A patch of exposed hydrophobic side chains, mixed with hydroxyls, arginines and stretches of backbone, poses a double problem for a binder. It must cover the greasy parts closely while giving partners to any polar groups it buries. The site considered here was such a patch on an iron ABC transporter, and the binder was a nanobody of 126 residues.

Target sequence: MINVKNLSFSIGTRPLFDSLSFSVPEGQVCAVLGANGRGKTTLLRLILGLDACQQGEIELAADAAFVPQLAESPFSYDVATMVSMGRVRRLPWYAVPGKKDREIVAECLAWLGLSMLAEQPFNRLSGGEKQRVMIARALACEPRILLLDEPTSALDLHNQDNVLSVLKTLAAERGMTILFTSHSPQHALHVADYALMLWPGSGAEFGQVPQAITEERLQRLYQIPIALTDVVREARAVRGVVPLFR

Starting nanobody: QVQLVESGGGLVQAGGSLRLSCAVSGRISSASPMGWFRQAPGKEREFVATIFSSLGIRLYADSVKGRFTISRDTAKNMVFLQMNSLKIEDTALYYCAVEQLYDGPFGGLVPGEVYWGQGTQVTVSS

In silico complex, binder last:
């Protein structure tokens, strides 16, 4: 569904990617892990075609939608208007959203539990509500591929859990192919089928979760010792990620 | 690269009218919304009005609803604010802004940068 072949890319003289290859099968979830500033957002921009590849090829087998990192905007829209932005690419250049588009917007809002907030200003929402609205906007595009930039980074644990649950449901129940960036290996262990680990420098490694996520690789990624431990609750084993701060 | 230049401000008596204009130079997607904001001395910048032509909507702050009208000439790359029934509390520096939305080669709109003008002063006297 997502195919990247021999991607090389530099900013000035600083290489970010050197012959990077990976593929995400249909309906699977890939987490892109790496430290802040490594190039996770740059990778998404290359996949979306917002920046040109310097070398290599990128193929998407279906329409994609993008959920950018949550940020403040001076423009004041209500929730329904924010989600309606997702319909614009489905219209002829001369048209505006009509009845069919409003129905799709209402369905996206309902699915994400936002129907009662439709007329509220986006800027007055909690961070968790804002993130769900951004996902609803992306879903209004009716995509088969969803690309998310740090979808949990600005959220408390409860809202992180809600977003991760949404991603799992989209993949499992709607066959969505998902690629998301994160600095949390715990989130990758929870929802991802694959991990793309972006090493310091320009190297990377791609592998299946949970096998790809090891203490050695996490220490290499984040440059501190990290322990992995299994925690059993209610007959369920959960792999915990424990940074060993000094 | 994208520049916005406001004009049409000035001194006006309460109850009067003014029309602000904003000329946009540089490349702007036709899907991008444009708007007006204002800042009174000692206060934060506040939203006044937005025109989002690709959605077929115009939005107004409650404080100006019914008195102000936003419009856009896409061919000339201009946006306007007609201000009627002006009040002393409308006194502010008025800014034009655009939120550049980028069309990717795959569905959906991608948020980009917000560009601001230098502002035009509106002063309402009693």

All structures and binding changes below were predicted by a computational model, and none was observed experimentally. Residues are numbered sequentially along each chain, not by an antibody scheme. Each variant was made from, and compared with, the best design so far, called the reference.

## Variant 1: Ser54 to Arg

The binder's Ser54, in CDR2, rested against target Val88. The Ser54 to Arg variant showed essentially unchanged predicted binding, and the starting design remained the reference. The arginine hydrogen-bonded to the backbone of target Val88 and Ala95 and lay against Trp93. These gains may have been offset by the cost of immobilizing and desolvating a long, charged side chain.

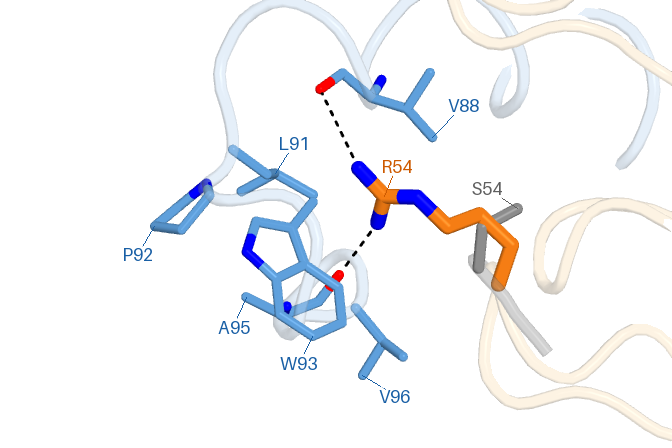
Ser54 to Arg near target Val88, Trp93 and Ala95, with the old side chain gray, the new one orange and target residues blue. The close-ups each come from a single predicted structure, whose polar contacts are dashed; the text follows the consensus of the predictions, so the two can differ.

## Variant 2: Thr50 to Leu, Phe106 to Asn

In CDR2, Thr50 touched target Phe75; in CDR3, Phe106 lay against target Leu48 and Leu60. Under these two mutations, the interface was predicted to become stronger, and the variant became the reference.

The binder's Leu50 reached both Phe75 and Tyr77 of the target. Asn106 kept the leucine contacts, hydrogen-bonded to the backbone of target Ile47, and made backbone-to-backbone bonds with Leu48 and Ala64. Fuller coverage of the rings and better pairing of the backbone could both have helped, but their shares could not be separated.

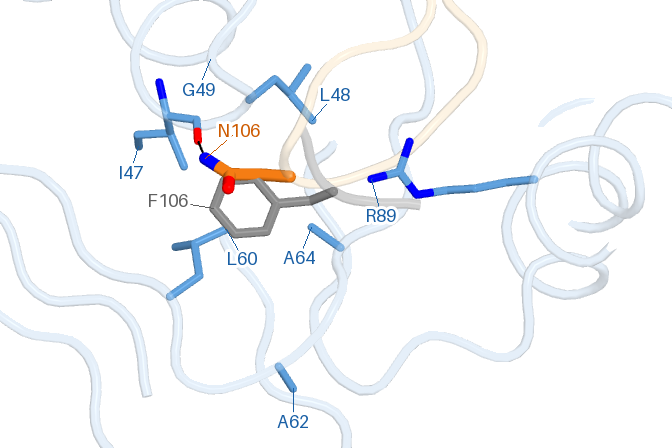
Phe106 to Asn among target Ile47, Leu48, Leu60 and Ala64.

## Variant 3: Leu55 to Arg

Leu55 of CDR2 nestled among target Ser84, Met85, Val88 and Pro97. Bearing Leu55 to Arg, the binder was predicted to bind less strongly, and the mutation was dropped. The arginine left that cluster and leaned on target Tyr94, probably because a largely nonpolar hollow offered little to a charged group.

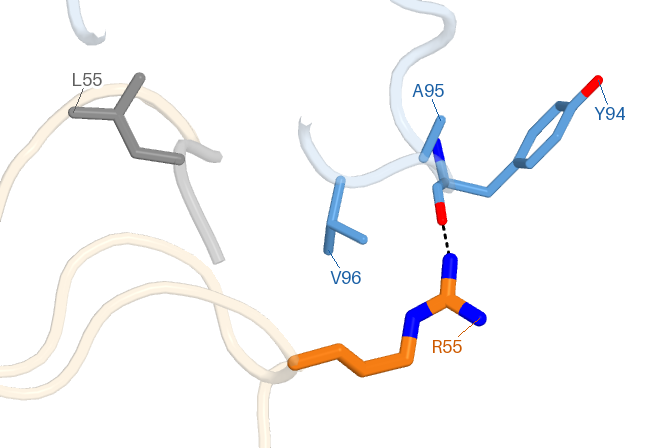
Leu55 to Arg near target Tyr94, Ala95 and Val96, with the old binder laid onto the new pose.

## Variant 4: Leu59 to Asn, Asp103 to Glu

Leu59 of CDR2 contacted target Tyr77 and Asp78, while Asp103 of CDR3 formed a salt bridge with target Arg89. The pair was roughly affinity-neutral in the model and was not kept. Asn59 only grazed target Ser76 and Asp78, whereas Glu103 preserved the salt bridge. Either both mutations mattered little or their effects cancelled.

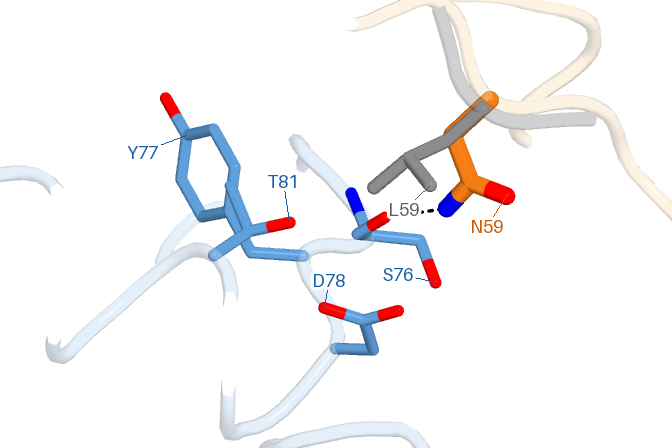
Leu59 to Asn beside target Ser76, Tyr77 and Asp78.

## Variant 5: Leu50 to Met

The binder's Leu50 sat against the rings of target Phe75 and Tyr77. The model indicated that Leu50 to Met weakened the interface, so leucine stayed. Methionine touched the same rings, but binder Leu59 lost target Tyr77, and binder Asp103 and Gly104 lost their bonds to target Arg89. The longer, unbranched chain may have altered how the nanobody was seated.

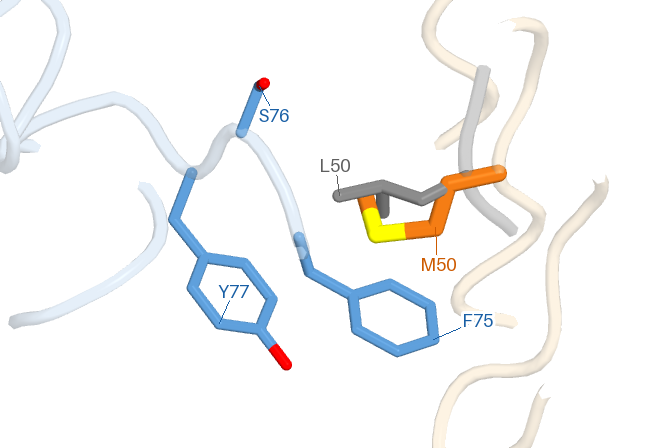
Leu50 to Met against target Phe75 and Tyr77.

## Variant 6: Leu55 to Thr

This mutation put a small polar residue where CDR2's Leu55 had met target Ser84, Met85, Val88 and Pro97. The variant showed reduced predicted binding and was set aside. Threonine merely brushed target Val88, Ala95 and Val96. Like arginine, it left the hollow unfilled, suggesting that leucine's nonpolar bulk was what suited this spot.

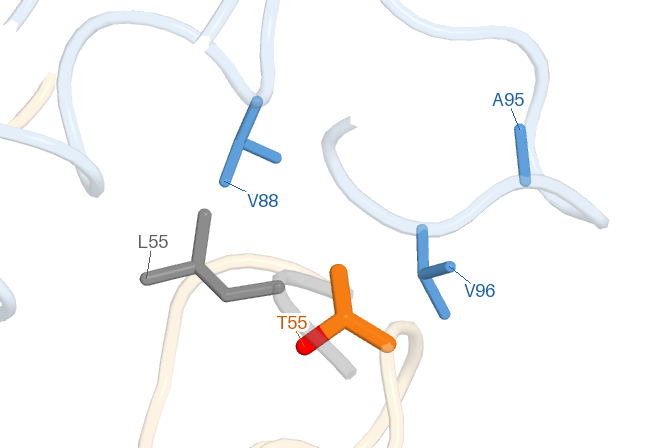
Leu55 to Thr near target Val88, Ala95 and Val96, with the old binder superimposed on the new pose.

## Variant 7: Leu50 to Phe

Here an aromatic ring replaced the binder leucine that touched target Phe75 and Tyr77. Under Leu50 to Phe, the modelled interface became weaker, and the reference stood. Both ring contacts survived, but the binder's Leu59 contact with target Tyr77, its salt bridge to Arg89 and its hydrogen bond to Ile47 disappeared. Together with methionine, this suggested that shape mattered here as well as hydrophobicity.

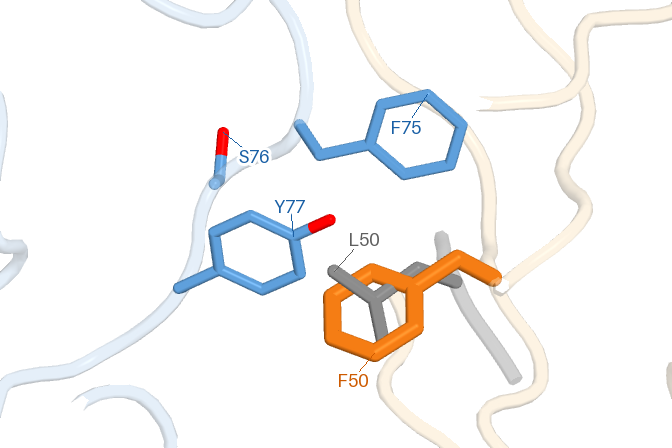
Leu50 to Phe against target Phe75 and Tyr77.

## Variant 8: Leu59 to Lys, Glu99 to Arg

The binder's Leu59 touched target Tyr77 and Asp78. Glu99, in CDR3, hydrogen-bonded to target Ser73 and Tyr77 and lay along Phe75 and Tyr77. Bearing both substitutions, the binder was predicted to bind far less strongly, and neither was kept.

The model could not place this variant reliably, so no new contacts could be read. Replacing a hydrogen-bond acceptor with a bulky cation at position 99 was a plausible cause, though the lysine could also have contributed.

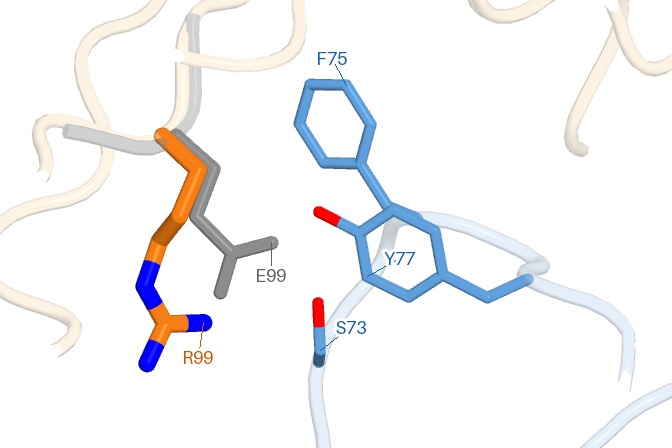
Glu99 to Arg near target Ser73, Phe75 and Tyr77, with the variant laid onto the earlier design's pose.

## Variant 9: Pro33 to Asp, Phe52 to Leu

Pro33 of CDR1 touched target Tyr77, and Phe52 of CDR2 spanned target Tyr77 and Met85. The combination was strongly affinity-reducing in the model and was discarded.

Leu52 kept both contacts. Asp33 touched target Phe75 and hydrogen-bonded to Tyr77, while the binder's Glu99 lost its hold on that tyrosine. The new carboxylate may have competed with Glu99, although the missing ring at position 52 could also have been costly.

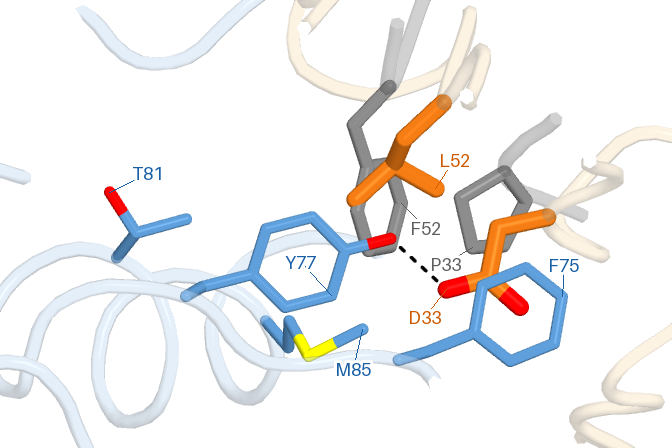
Phe52 to Leu and Pro33 to Asp around target Phe75, Tyr77 and Met85.

## Variant 10: Leu50 to Thr, Asn106 to Glu

The binder's Leu50 covered target Phe75 and Tyr77, and its Asn106 bonded to the backbone of target Ile47, Leu48 and Ala64. The model indicated that this pair greatly weakened the interface, so the reference was retained.

Thr50 reached only target Phe75, and Glu106 kept only the contact with target Leu60. Binder Glu99 also lost its bond to target Ser73. A carboxylate cannot donate hydrogen bonds to backbone carbonyls as an amide can, which may explain part of the loss.

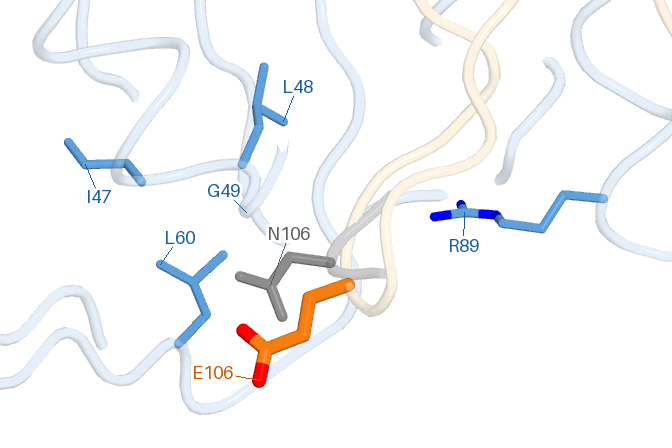
Asn106 to Glu near target Ile47, Leu48 and Leu60.

## Variant 11: Phe52 to Tyr, Ser53 to Leu

In CDR2, Phe52 contacted target Tyr77 and Met85, while Ser53 was just within reach of target Val96. The variant showed about the same predicted binding and was not adopted. Tyr52 made the same contacts as phenylalanine, and Leu53 stayed at the fringe. Keeping the ring and enlarging a peripheral residue apparently changed little.

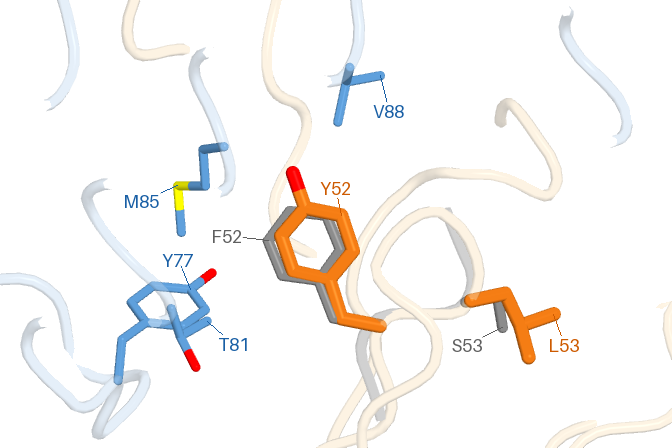
Phe52 to Tyr and Ser53 to Leu near target Tyr77, Met85 and Val88.

## Variant 12: Ser54 to Arg

This mutation was revisited in a binder now carrying Leu50 and Asn106, where Ser54 only skimmed target Val88 and the loop from Leu91 to Pro97. Under Ser54 to Arg, the interface was predicted to become stronger, and this variant became the reference.

The arginine lay against target Val88 and Trp93 and hydrogen-bonded to the backbone of Leu91, Pro92 and Ala95. A guanidinium group can donate to several carbonyls at once. It probably fitted the loop better here than in the first variant, a reminder that a mutation's effect can depend on its background.

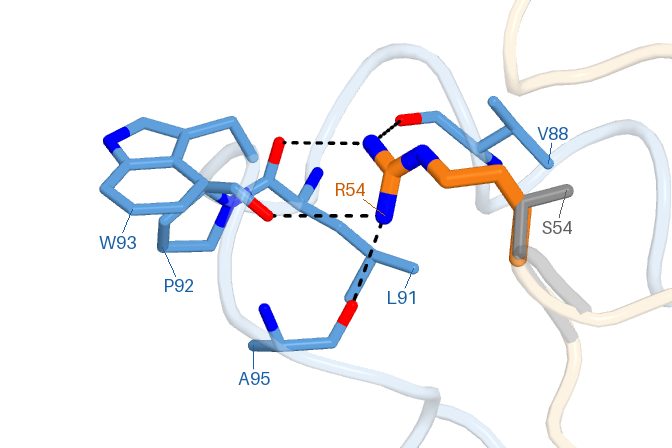
Ser54 to Arg beside target Val88, Leu91, Pro92, Trp93 and Ala95.

## Variant 13: Glu99 to Met

The binder's Glu99 combined hydrogen bonds to target Ser73 and Tyr77 with packing along Phe75 and Tyr77. Bearing Glu99 to Met, the binder was expected to bind much less strongly, so glutamate stayed. Methionine, similar in length, retained the packing but neither hydrogen bond. This pointed to the carboxylate as the valuable part of the side chain.

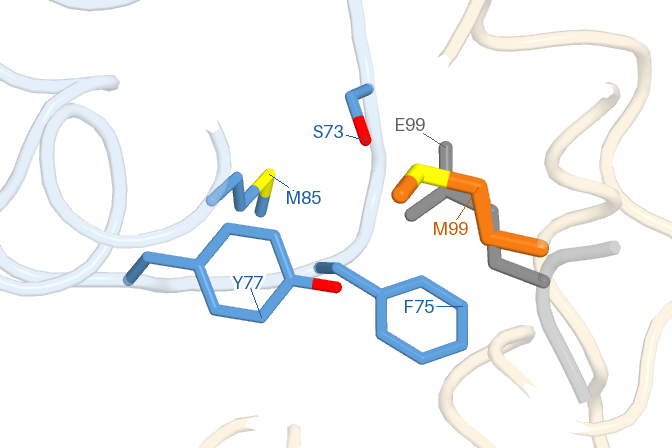
Glu99 to Met among target Ser73, Phe75 and Tyr77.

## Variant 14: Asp103 to Glu

Asp103 of CDR3, salt-bridged to target Arg89, was this time mutated alone. The mutation was affinity-enhancing in the model and was carried into the reference.

Glu103 lost the salt bridge and only lightly touched target Leu50, Val88 and Arg89. Nearby, binder Pro105 gained a contact with target Leu50, and binder Gly108 formed a backbone bond with target Ala64. CDR3 may have settled more favorably, but the glutamate's own contacts did not explain the gain.

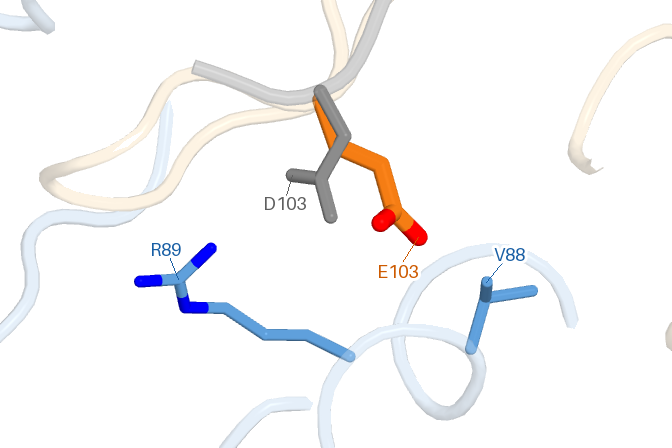
Asp103 to Glu near target Val88 and Arg89.

## Variant 15: Glu99 to Leu

A branched hydrophobic residue replaced the CDR3 glutamate that bonded to target Ser73 and Tyr77. The model indicated that Glu99 to Leu severely weakened the interface, and it was dropped. Leucine touched only target Phe75, and binder Leu55 and Leu59 also lost contacts. As with methionine, the likely problem was that the target's hydroxyls lost their partner.

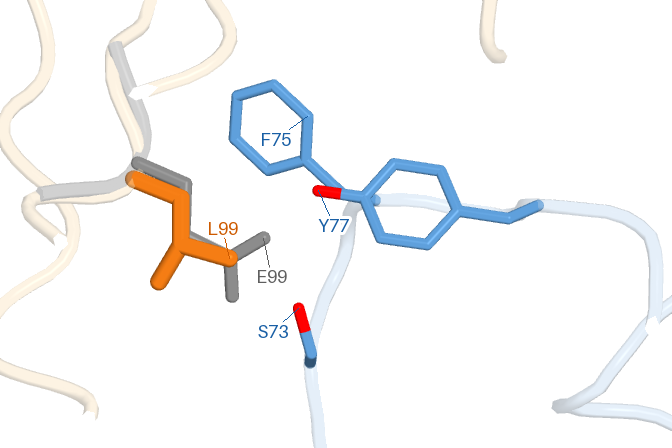
Glu99 to Leu among target Ser73, Phe75 and Tyr77.

## Variant 16: Pro105 to His

Pro105 of CDR3 rested on target Gly49 and Leu50, and its backbone hydrogen-bonded to target Arg89. The Pro105 to His variant showed little change in predicted binding, so proline stayed. Histidine kept the Gly49 and Arg89 interactions and exchanged the Leu50 contact for a backbone bond with target Leu48, apparently an even trade.

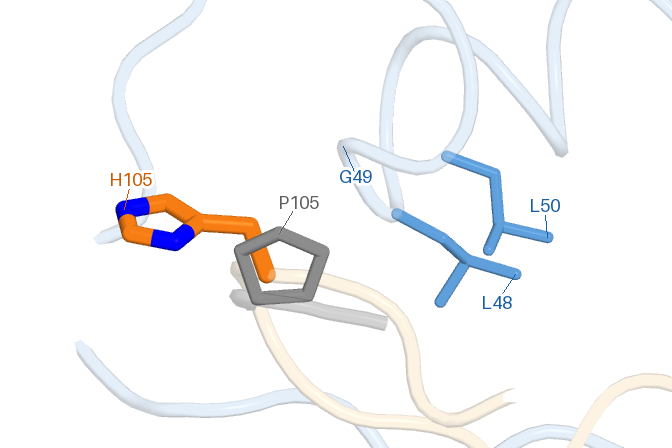
Pro105 to His beside target Leu48, Gly49 and Leu50.

## Variant 17: Phe52 to Ile, Gly107 to Arg

The binder's Phe52 now rested on target Met85, and Gly107 of CDR3 lay loosely near target Leu48, Ala64 and Arg89. Under these mutations, the modelled interface became weaker, and neither was kept.

Ile52 touched target Tyr77 instead of Met85, while Arg107 lay against target Leu48 and bonded to its backbone. Binder Arg54, Glu99 and Pro105 each lost an interaction. Removing either the ring or the flexible glycine could have been responsible.

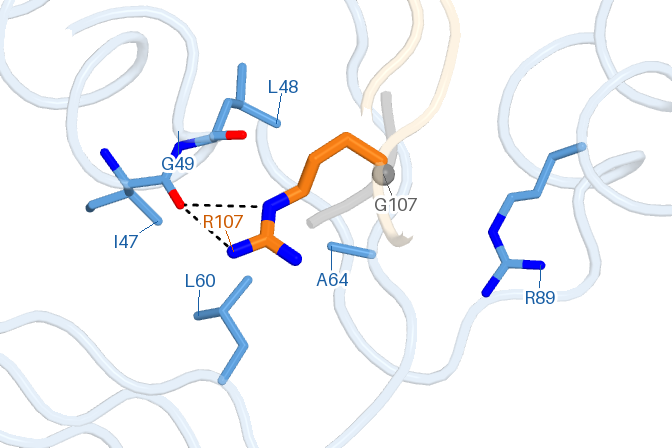
Gly107 to Arg near target Leu48, Ala64 and Arg89.

## What the predictions favor

The best design was variant 14, carrying Thr50 to Leu, Ser54 to Arg, Asp103 to Glu and Phe106 to Asn. Its predicted binding was far better than that of the starting nanobody, and its interface was modelled with confidence.

Final nanobody: QVQLVESGGGLVQAGGSLRLSCAVSGRISSASPMGWFRQAPGKEREFVALIFSRLGIRLYADSVKGRFTISRDTAKNMVFLQMNSLKIEDTALYYCAVEQLYEGPNGGLVPGEVYWGQGTQVTVSS

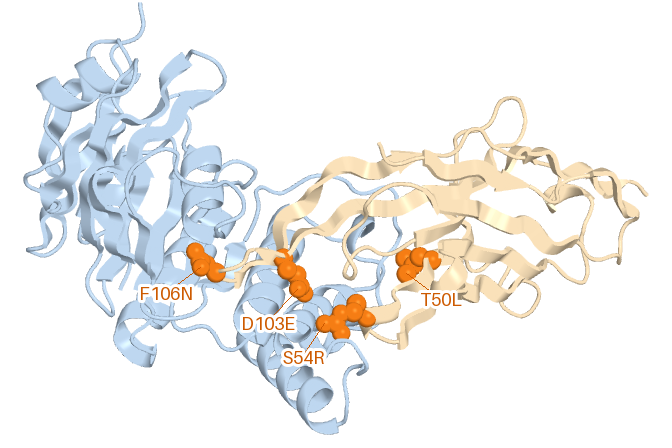
The whole final complex, with the target pale blue, the binder pale orange and the side chains that differ from the start as orange spheres.

The predictions favored well-fitted nonpolar residues over the target's hydrophobic patches. Leucine at binder position 50 suited target Phe75 and Tyr77, and leucine at 55 filled the hollow by target Met85, Val88 and Pro97. An aromatic ring at 52 also seemed preferable, though that position was never mutated alone.

Polar residues were favored where they met specific partners: glutamate at 99 for target Ser73 and Tyr77, arginine at 54 for the backbone around target Leu91 to Ala95, and probably asparagine at 106 for the backbone near target Ile47. Glutamate was preferred at 103 in the final background, even without a salt bridge, while 53 and 105 appeared tolerant.

The changes to avoid, according to the model, were methionine or phenylalanine at 50, polar or charged residues at 55 and, most of all, loss of the carboxylate at 99. Acids at 33 and 106 were also suspect, though each was tried only alongside another mutation.